# Designing a minibinder for an acidic site on a bacterial Maf-like protein

This site on a bacterial Maf-like protein is crowded with charge. Its helical stretches and connecting loop carry many glutamates and aspartates, interspersed with lysines and a few nonpolar side chains. Covering such a surface displaces water from charged groups, a cost that any binder has to repay.

Target sequence: MKITVGGSMTFAREQIEIKKELEKAGHKVLITDDIESFAKDEAIKQSFEEELKLCLECDVIRSFFNKIAESDAYLVCNYEKNDIKGYLGASVLMEIGLAYYLKKKIYLFSEVDKEQKYALEIAVIAPVVIDGNLNKII

Starting binder, 91 residues: EVELAESNPEHGFYRLRVPEDGDALVILATIRESKRPENADRYPVLVRVRDRRTDKTAAVSFYVPKSLSEAEIVAELEAEARAVVAKVRAQ

The predicted pose of the binder on its target:
């Protein structure tokens, strides 16, 4: 199966490890291009202006949308962040929405916190929560 | 002096270092593929620096011609990283 792996760059190291495990199980895995930089230093940051220039130059949002579109499934590596269990950021919410519209299989690593503003929309989309069990990705 | 420490050119990933600063100075460069047709002959590059001692950061973006050899690209990364390191130190 072809699987796009995403999530917050806070979890870049986890995404790399999950990619390796999924490939070992015979899947083809797509992941963000800049994953290694954030895996080296989670706190490595750039100004909004520099990030915007790169995103526009490389069409970063559409490039990731295209990875989802060519995949069978989208796996979100979501964990606790800022005291929020199963944290989902703005870019990931857009990606989940796209995957849902395209009728892709959607997997979350962890259950979403029901107190979040987006909890209803995620419940309607009904992604498969794997709770760390990669064998549930079928 | 800035030198290449680690790279994965297939992924456009480069880590540089200033030996005197060891792990305290984080220097990461990424080389991407432009989606703009007018930039088909050159790579967009981003160099980011963080000083772990002060938590100060700086970055620069620029282009390198695709015609450059790997050694020439690394030389460009080292030159630009020196400038960005100076910016971080001046903060």

Structures and binding changes alike are a model's predictions for each variant, not measurements. Each variant is built on the running best and replaces it only if predicted to bind better. Target residues are labelled as such, and all others belong to the binder.

## The sheet face

The first variant is Thr57→Ser/Ser61→Val, on strand 5. Thr57 has no steady partner, while Ser61 hydrogen-bonds to target Glu50. With this pair, predicted binding gets better, and both changes carry forward. Val61 makes a backbone hydrogen bond with target Glu50 and lies against target Glu50 and Lys53, while Ser57 stays unengaged. Packing on the carbon stems of these charged residues may help, though neither change is tested alone.

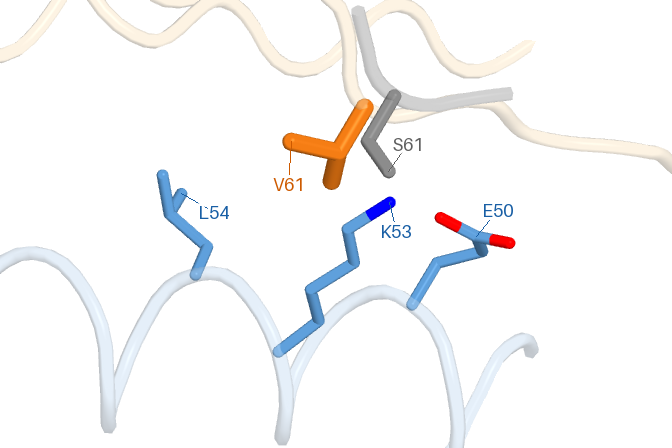
Ser61→Val beside target Glu50, Lys53 and Leu54, with the old side chain gray, the new one orange and target residues blue. Dashes in these pictures mark polar contacts in a single prediction; the description keeps to bonds found in a majority of the models.

Pro44→Val alters a strand 4 residue resting on target Leu54 and Glu57. Swapping it in leaves a weaker predicted binder. Valine touches target Glu57 and Cys58, and both Leu28 and Thr30 lose contact with target Ser37, suggesting that the sheet sits less snugly.

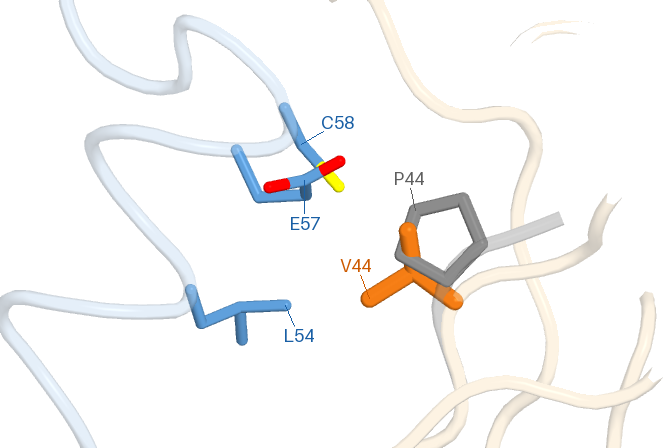
Pro44→Val near target Leu54, Glu57 and Cys58.

Leu28→Gln/Val61→Leu changes the strand 3 leucine covering target Ser37, Lys40 and Ile44, and the valine on target Glu50 and Lys53. Bearing both, the binder is predicted to bind far less strongly. It has no reliable placement on the target. Lost nonpolar packing at 28 or crowding at 61 could be responsible.

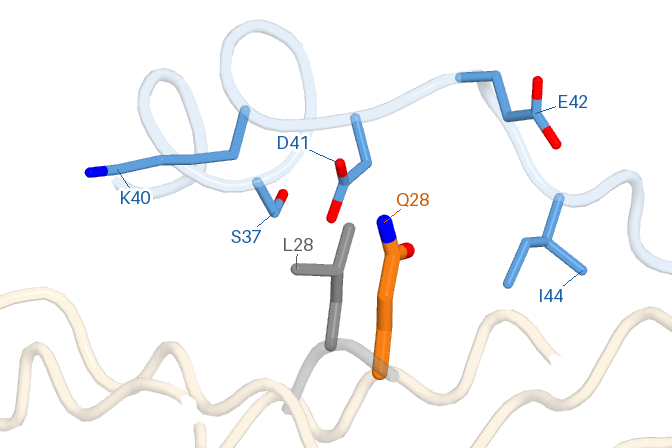
Leu28→Gln near target Ser37, Lys40 and Ile44.

Phe13→Glu/Leu28→Ser/Ser57→Leu/Val61→Asn revisits those two positions, along with unengaged Ser57 and strand 2's Phe13, which lies on target Glu36, Ser37 and Lys40. Predicted binding goes down sharply, and the bound arrangement is uncertain. Making three nonpolar contacts polar at once probably removes too much packing.

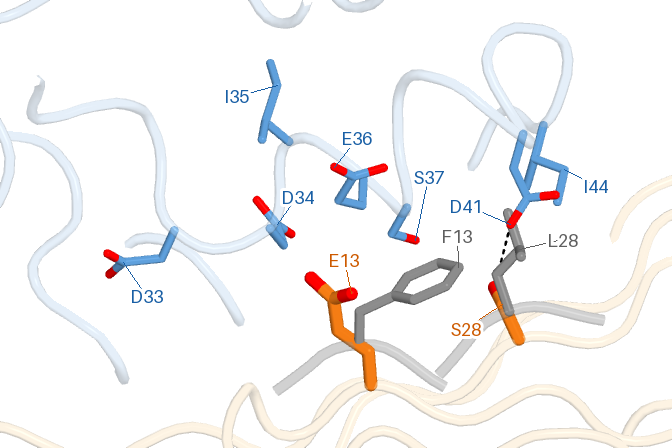
Phe13→Glu/Leu28→Ser near target Glu36, Ser37 and Ile44.

## Contacts from target Asp33 to Lys45

In Asn8→Asp/His11→Arg/Arg32→Lys/Val61→Ser, the outgoing Asn8 (strand 1) and His11 (the following loop) hydrogen-bond to target Glu36. Strand 3's Arg32 pairs with target Asp33, and Val61 covers target Glu50 and Lys53. For this set, modelled binding gets worse. Lys32 finds target Asp34, but both hydrogen bonds to target Glu36 disappear and Ser61 only grazes the surface. Either loss could contribute.

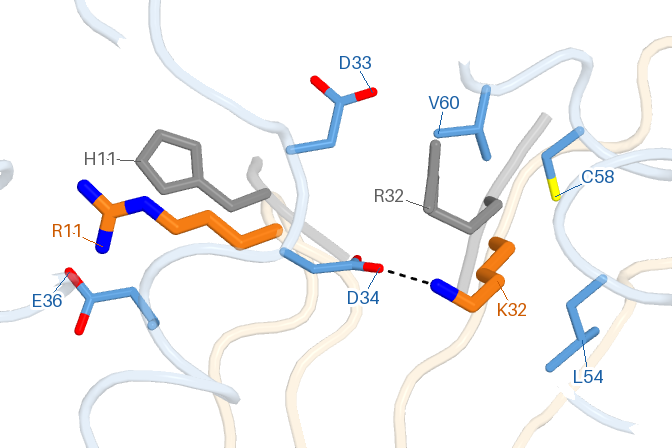
Arg32→Lys/His11→Arg near target Asp33, Asp34 and Glu36.

Asn8→Asp/Phe13→Tyr/Pro44→Val/Arg50→Gln replaces two contacts to target Glu36, the proline on target Leu54 and Glu57, and a strand 4 arginine paired with target Asp41. Swapping in all four gives a stronger predicted binder and a new running best. Asp8 forms a salt bridge with target Lys40, Tyr13 covers target Ser37 and Lys40, and Gln50 hydrogen-bonds to the backbone of target Lys45. Arg48 takes over target Asp41. Val44, unfavorable alone, here keeps contact with target Leu54. Better matching of polar partners is plausible, but no single change can take the credit.

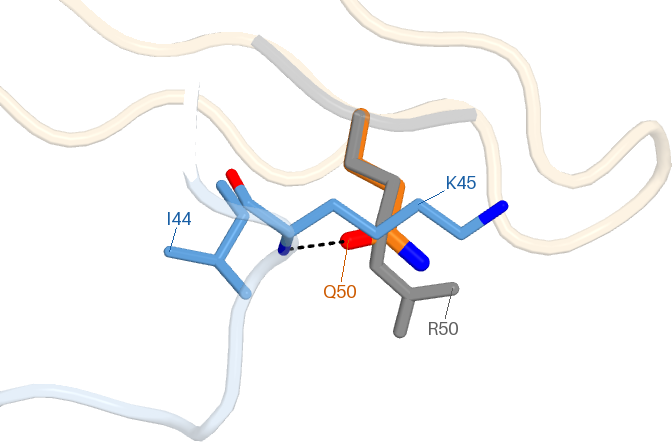
Arg50→Gln beside target Ile44 and Lys45, with the old binder laid onto the new pose.

Tyr13→Gln/Arg48→Phe removes the ring on target Ser37 and Lys40, and the strand 4 arginine bridging target Asp41 and Glu51. With these changes, the binder is expected to bind much less strongly. No dependable pose emerges. Phenylalanine cannot replace either salt bridge, and losing the tyrosine may add to the cost.

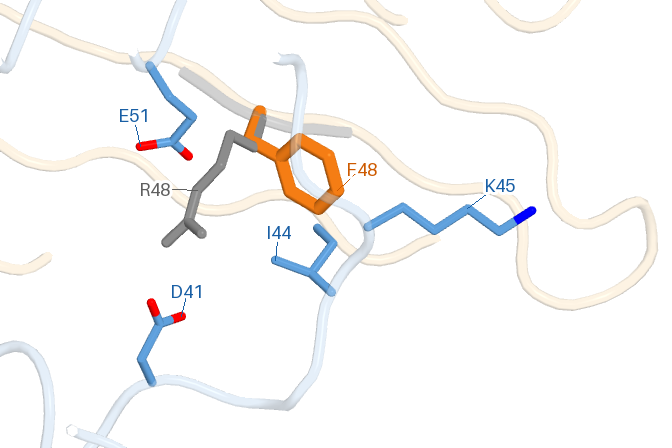
Arg48→Phe laid onto the earlier pose, near target Asp41, Ile44 and Glu51.

Asp8→Asn/Tyr13→Phe/Gln50→Arg/Lys87→Glu restores three starting residues at positions touching target Ser37, Lys40, Ile44 and Lys45, and changes a helix lysine with no steady partner. Computed binding goes down steeply. The pose shifts, the salt bridge to target Lys40 and the backbone bond to target Lys45 vanish, and Arg50 reclaims target Asp41 from Arg48. Undoing that network probably explains the drop.

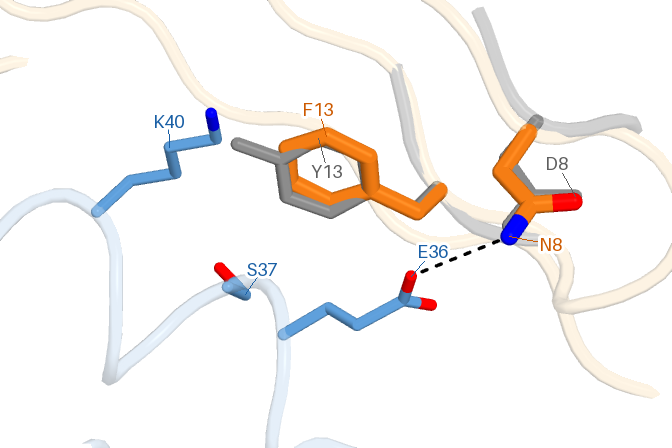
Tyr13→Phe/Asp8→Asn near target Glu36, Ser37 and Lys40, with the old binder laid onto the new pose.

In Arg32→Met/Val49→Phe, the arginine pairs with target Asp34 and touches target Cys58, while the strand 4 valine just brushes target Ile44. When it comes to this pair, predicted binding gets far worse. The binder cannot be placed with confidence, perhaps because a salt bridge is gone or the bulky ring disturbs its fold.

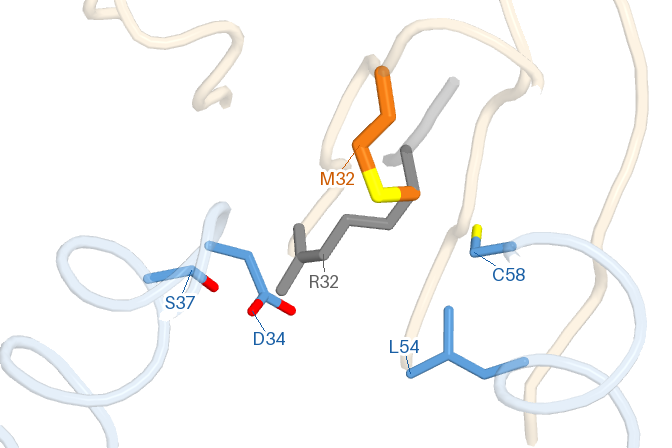
Arg32→Met near target Asp34, Leu54 and Cys58.

## Strand 4 and the loop before it

Ser34→Met/Arg36→Val changes two loop residues that hold target Glu57, by a hydrogen bond and a salt bridge respectively. Swapping these in leaves a far weaker predicted binder, with no trustworthy pose. A likely reason is that neither nonpolar replacement can satisfy the carboxylate.

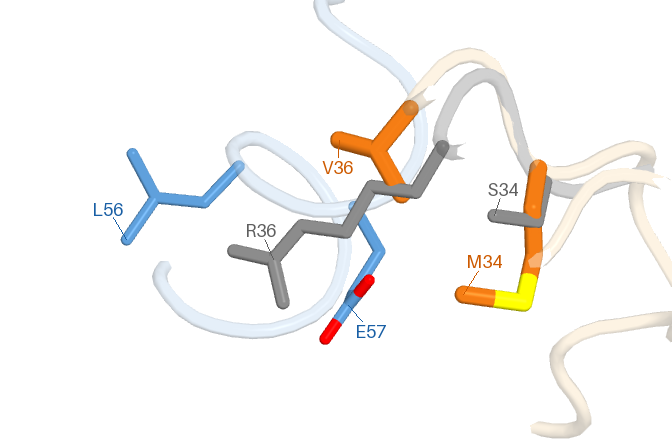
Ser34→Met/Arg36→Val near target Leu56 and Glu57.

Gln50→Arg changes only the glutamine that lies on target Ile44 and bonds to the backbone of target Lys45. Bearing arginine, the binder is predicted to bind far less strongly. Arg50 still touches target Ile44, but the backbone bond is gone and Arg48 loses target Glu51. In this background, the neutral amide appears to fit better than a second positive charge beside Arg48.

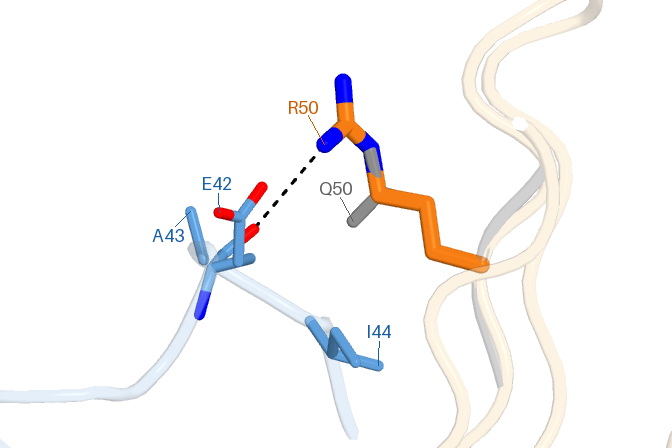
Gln50→Arg near target Glu42, Ala43 and Ile44, with the old binder laid onto the new pose.

Val26→Tyr/Arg32→Val/Arg48→Tyr/Gln50→Leu replaces a strand 3 valine on target Ile44 and the polar partners of target Asp34, Asp41, Glu51 and Lys45. Expected binding goes down heavily, and the pose is unresolved. Removing three salt bridges and a hydrogen bond together is a plausible cause.

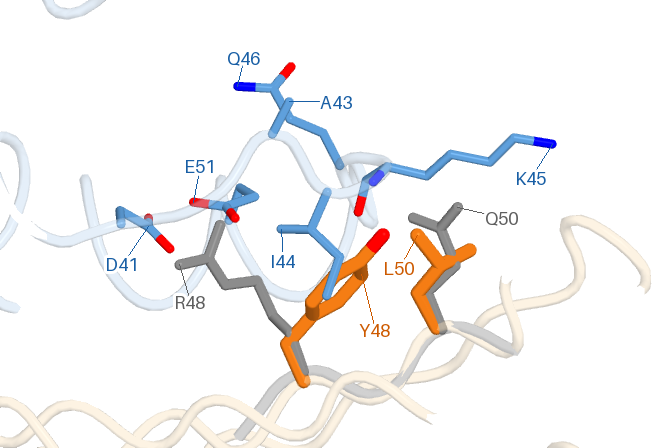
Arg48→Tyr/Gln50→Leu laid onto the earlier pose, near target Asp41, Lys45 and Glu51.

In Lys35→Ala/Val88→Ala, the loop lysine shares a backbone hydrogen bond with target Glu57 and touches target Cys58 and Asp59. The helix valine has no steady contact. Here predicted binding stays about where it was, so neither change is kept. Ala35 loses target Asp59 but preserves the backbone bond, suggesting that the long side chain adds little.

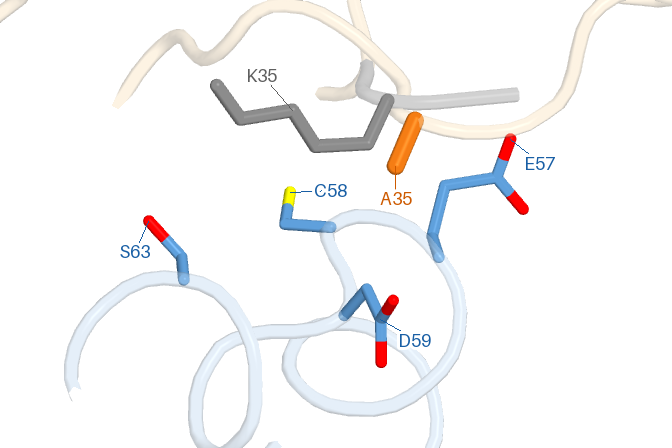
Lys35→Ala near target Glu57, Cys58 and Asp59.

Arg36→Lys alters the loop residue salt-bridged to target Glu57. Swapping in lysine yields a stronger predicted binder, which becomes the running best. The bridge persists, His11 regains its hydrogen bond to target Glu36, and Val26 and Leu28 reach target Glu42. The unchanged local contacts do not explain the gain, which may come from a subtle reseating of the binder.

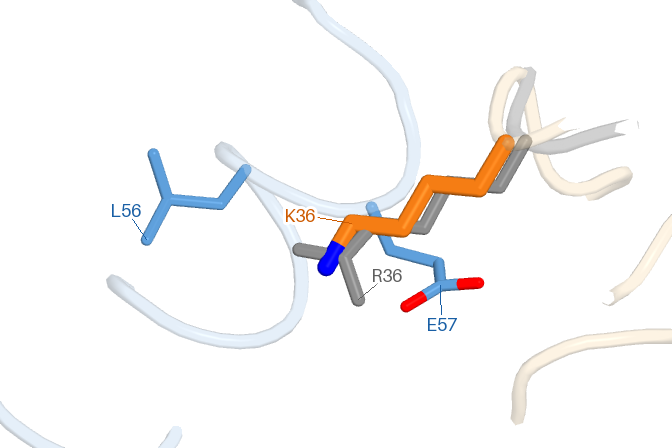
Arg36→Lys beside target Leu56 and Glu57.

## Strand 3 and its neighbors

Asp8→Trp/Leu28→Asp/Lys36→His/Ala59→Ser replaces the salt-bridge partners of target Lys40 and Glu57, the leucine on target Glu42 and Ile44, and a strand 5 alanine on target Glu50. Carrying these, the binder binds less strongly in the model. Trp8 and His36 still touch their partners but form no salt bridges, and Ser59 keeps its contact. Asp28 sits close to target Asp41, so repulsion probably compounds the lost charge pairs.

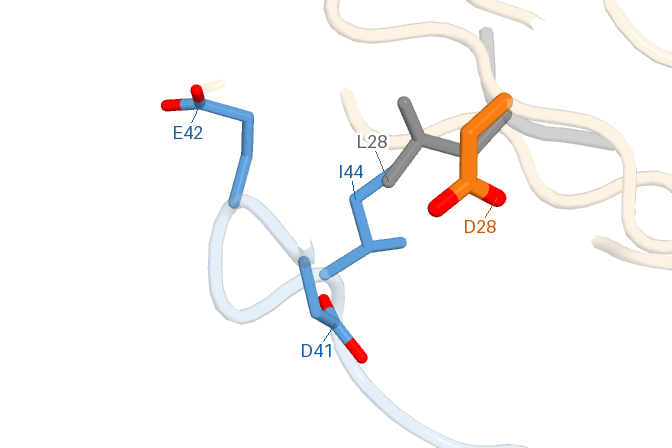
Leu28→Asp near target Asp41, Glu42 and Ile44.

Tyr13→Glu/Arg15→Tyr/Leu28→Asn/Arg32→Asn changes the residues covering target Lys40 and Ile44, plus the arginines paired with target Glu42 and Asp34. Predicted binding goes down greatly, with no convincing pose. Less packing and a more negative face both seem ill suited to this acidic site.

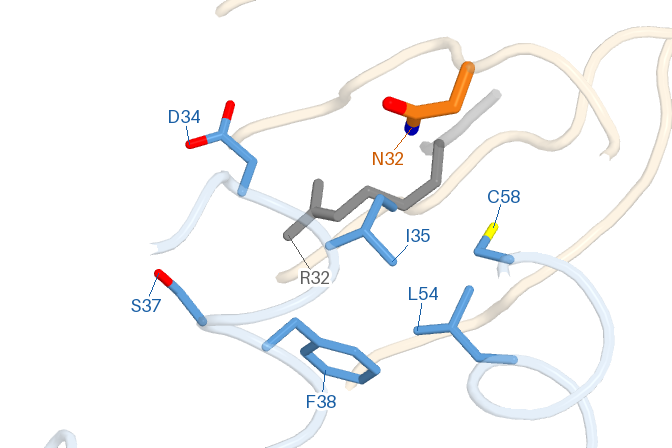
Arg32→Asn near target Asp34, Ser37, Leu54 and Cys58.

Leu28→Met/Asn39→Phe/Val44→Arg/Tyr63→Ser changes the same leucine and three residues around target Glu57. Val44 rests against that glutamate, while Asn39 in the loop and Tyr63 on strand 5 hydrogen-bond to it. For this combination, computed binding gets far worse, and the placement is unreliable. Lost hydrogen bonds or crowding by arginine could be the cause.

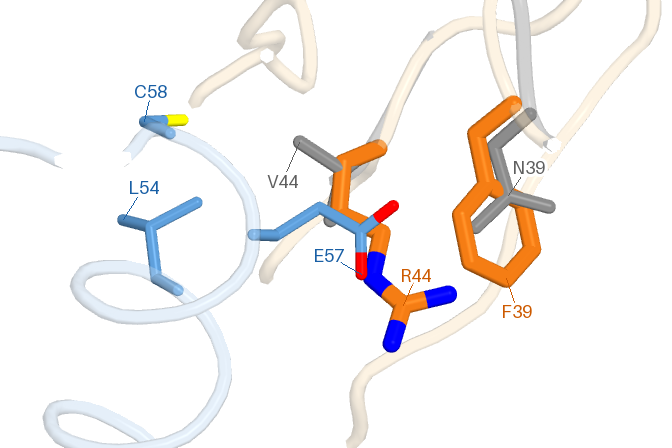
Val44→Arg/Asn39→Phe laid onto the earlier pose, near target Leu54, Glu57 and Cys58.

Leu28→Ile/Val60→Lys changes the leucine on target Glu42 and Ile44, and a strand 5 valine that skims target Glu50. Swapping them in leaves a roughly equal predicted binder, and the running best stands. Ile28 keeps target Ile44 and Lys60 remains peripheral, which may explain the tolerance, although His11 and Arg32 each lose a hydrogen bond.

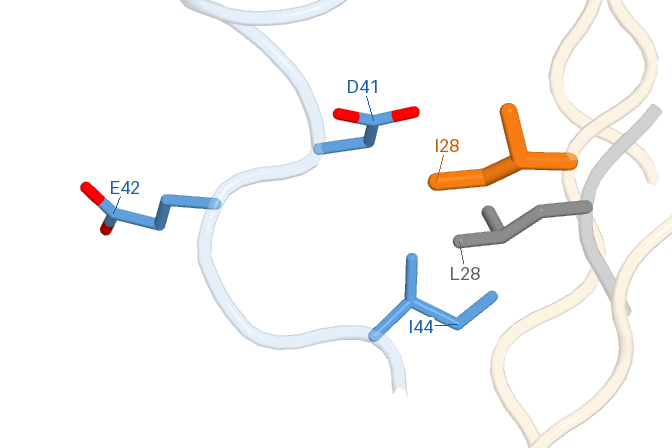
Leu28→Ile near target Asp41, Glu42 and Ile44.

Glu1→Gly/Leu28→Ile/Thr30→Val/Val60→Lys repeats that pair and adds two positions without steady contacts, at the N-terminus and on strand 3. Bearing all four, the binder is predicted to bind more strongly, and they are kept. Ile28 only grazes target Asp41 and Glu42, as Val30 does target Leu54 and Lys60 target Glu50, while Gly1 stays free. Comparison with the previous variant points to Gly1, Val30 or both, but these faint contacts offer no clear reason.

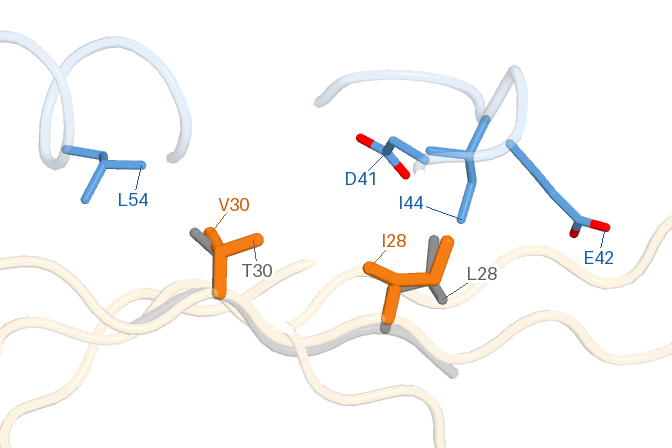
Leu28→Ile/Thr30→Val near target Asp41, Glu42, Ile44 and Leu54.

## The whole interface

This last variant is the best overall, with a confidently modelled interface and far better predicted binding than the start.

Final sequence: GVELAESDPEHGYYRLRVPEDGDALVIIAVIRESKKPENADRYVVLVRVQDRRTDKSAAKVFYVPKSLSEAEIVAELEAEARAVVAKVRAQ

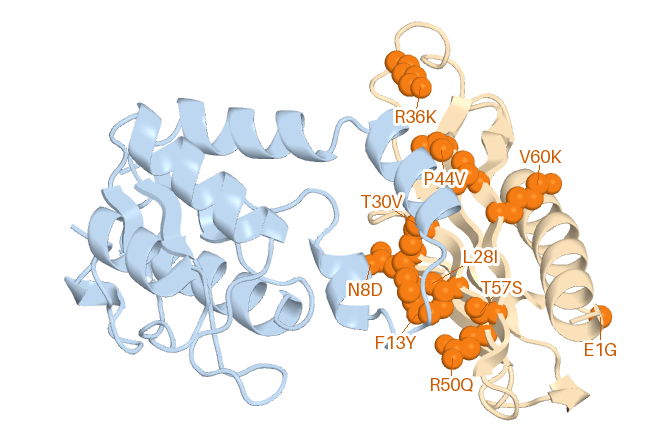
The final complex, with the target pale blue, the binder pale orange and side chains that differ from the start as orange spheres.

The predictions favor charges placed against specific partners: Arg32 at target Asp34, Arg48 between target Asp41 and Glu51, Arg15 and Arg52 at target Glu42, and Asp8 at target Lys40. Position 50 does better with glutamine, bonded to the target backbone, than with another arginine. Target Glu57 is surrounded by Ser34, Asn39, Tyr63, the backbone of position 35 and Lys36, which is preferred over arginine. Packing comes from an aromatic ring at 13 and compact nonpolar residues at 26, 44 and 61, with leucine or isoleucine accepted at 28.

The predictions disfavor stripping polar partners from the target's carboxylates, replacing Arg32 or Arg48 with neutral residues, and putting polar or acidic side chains at 28. The preferences at 36 and 50 rest on single changes, while most others are inferred from contacts and combined changes and are less certain.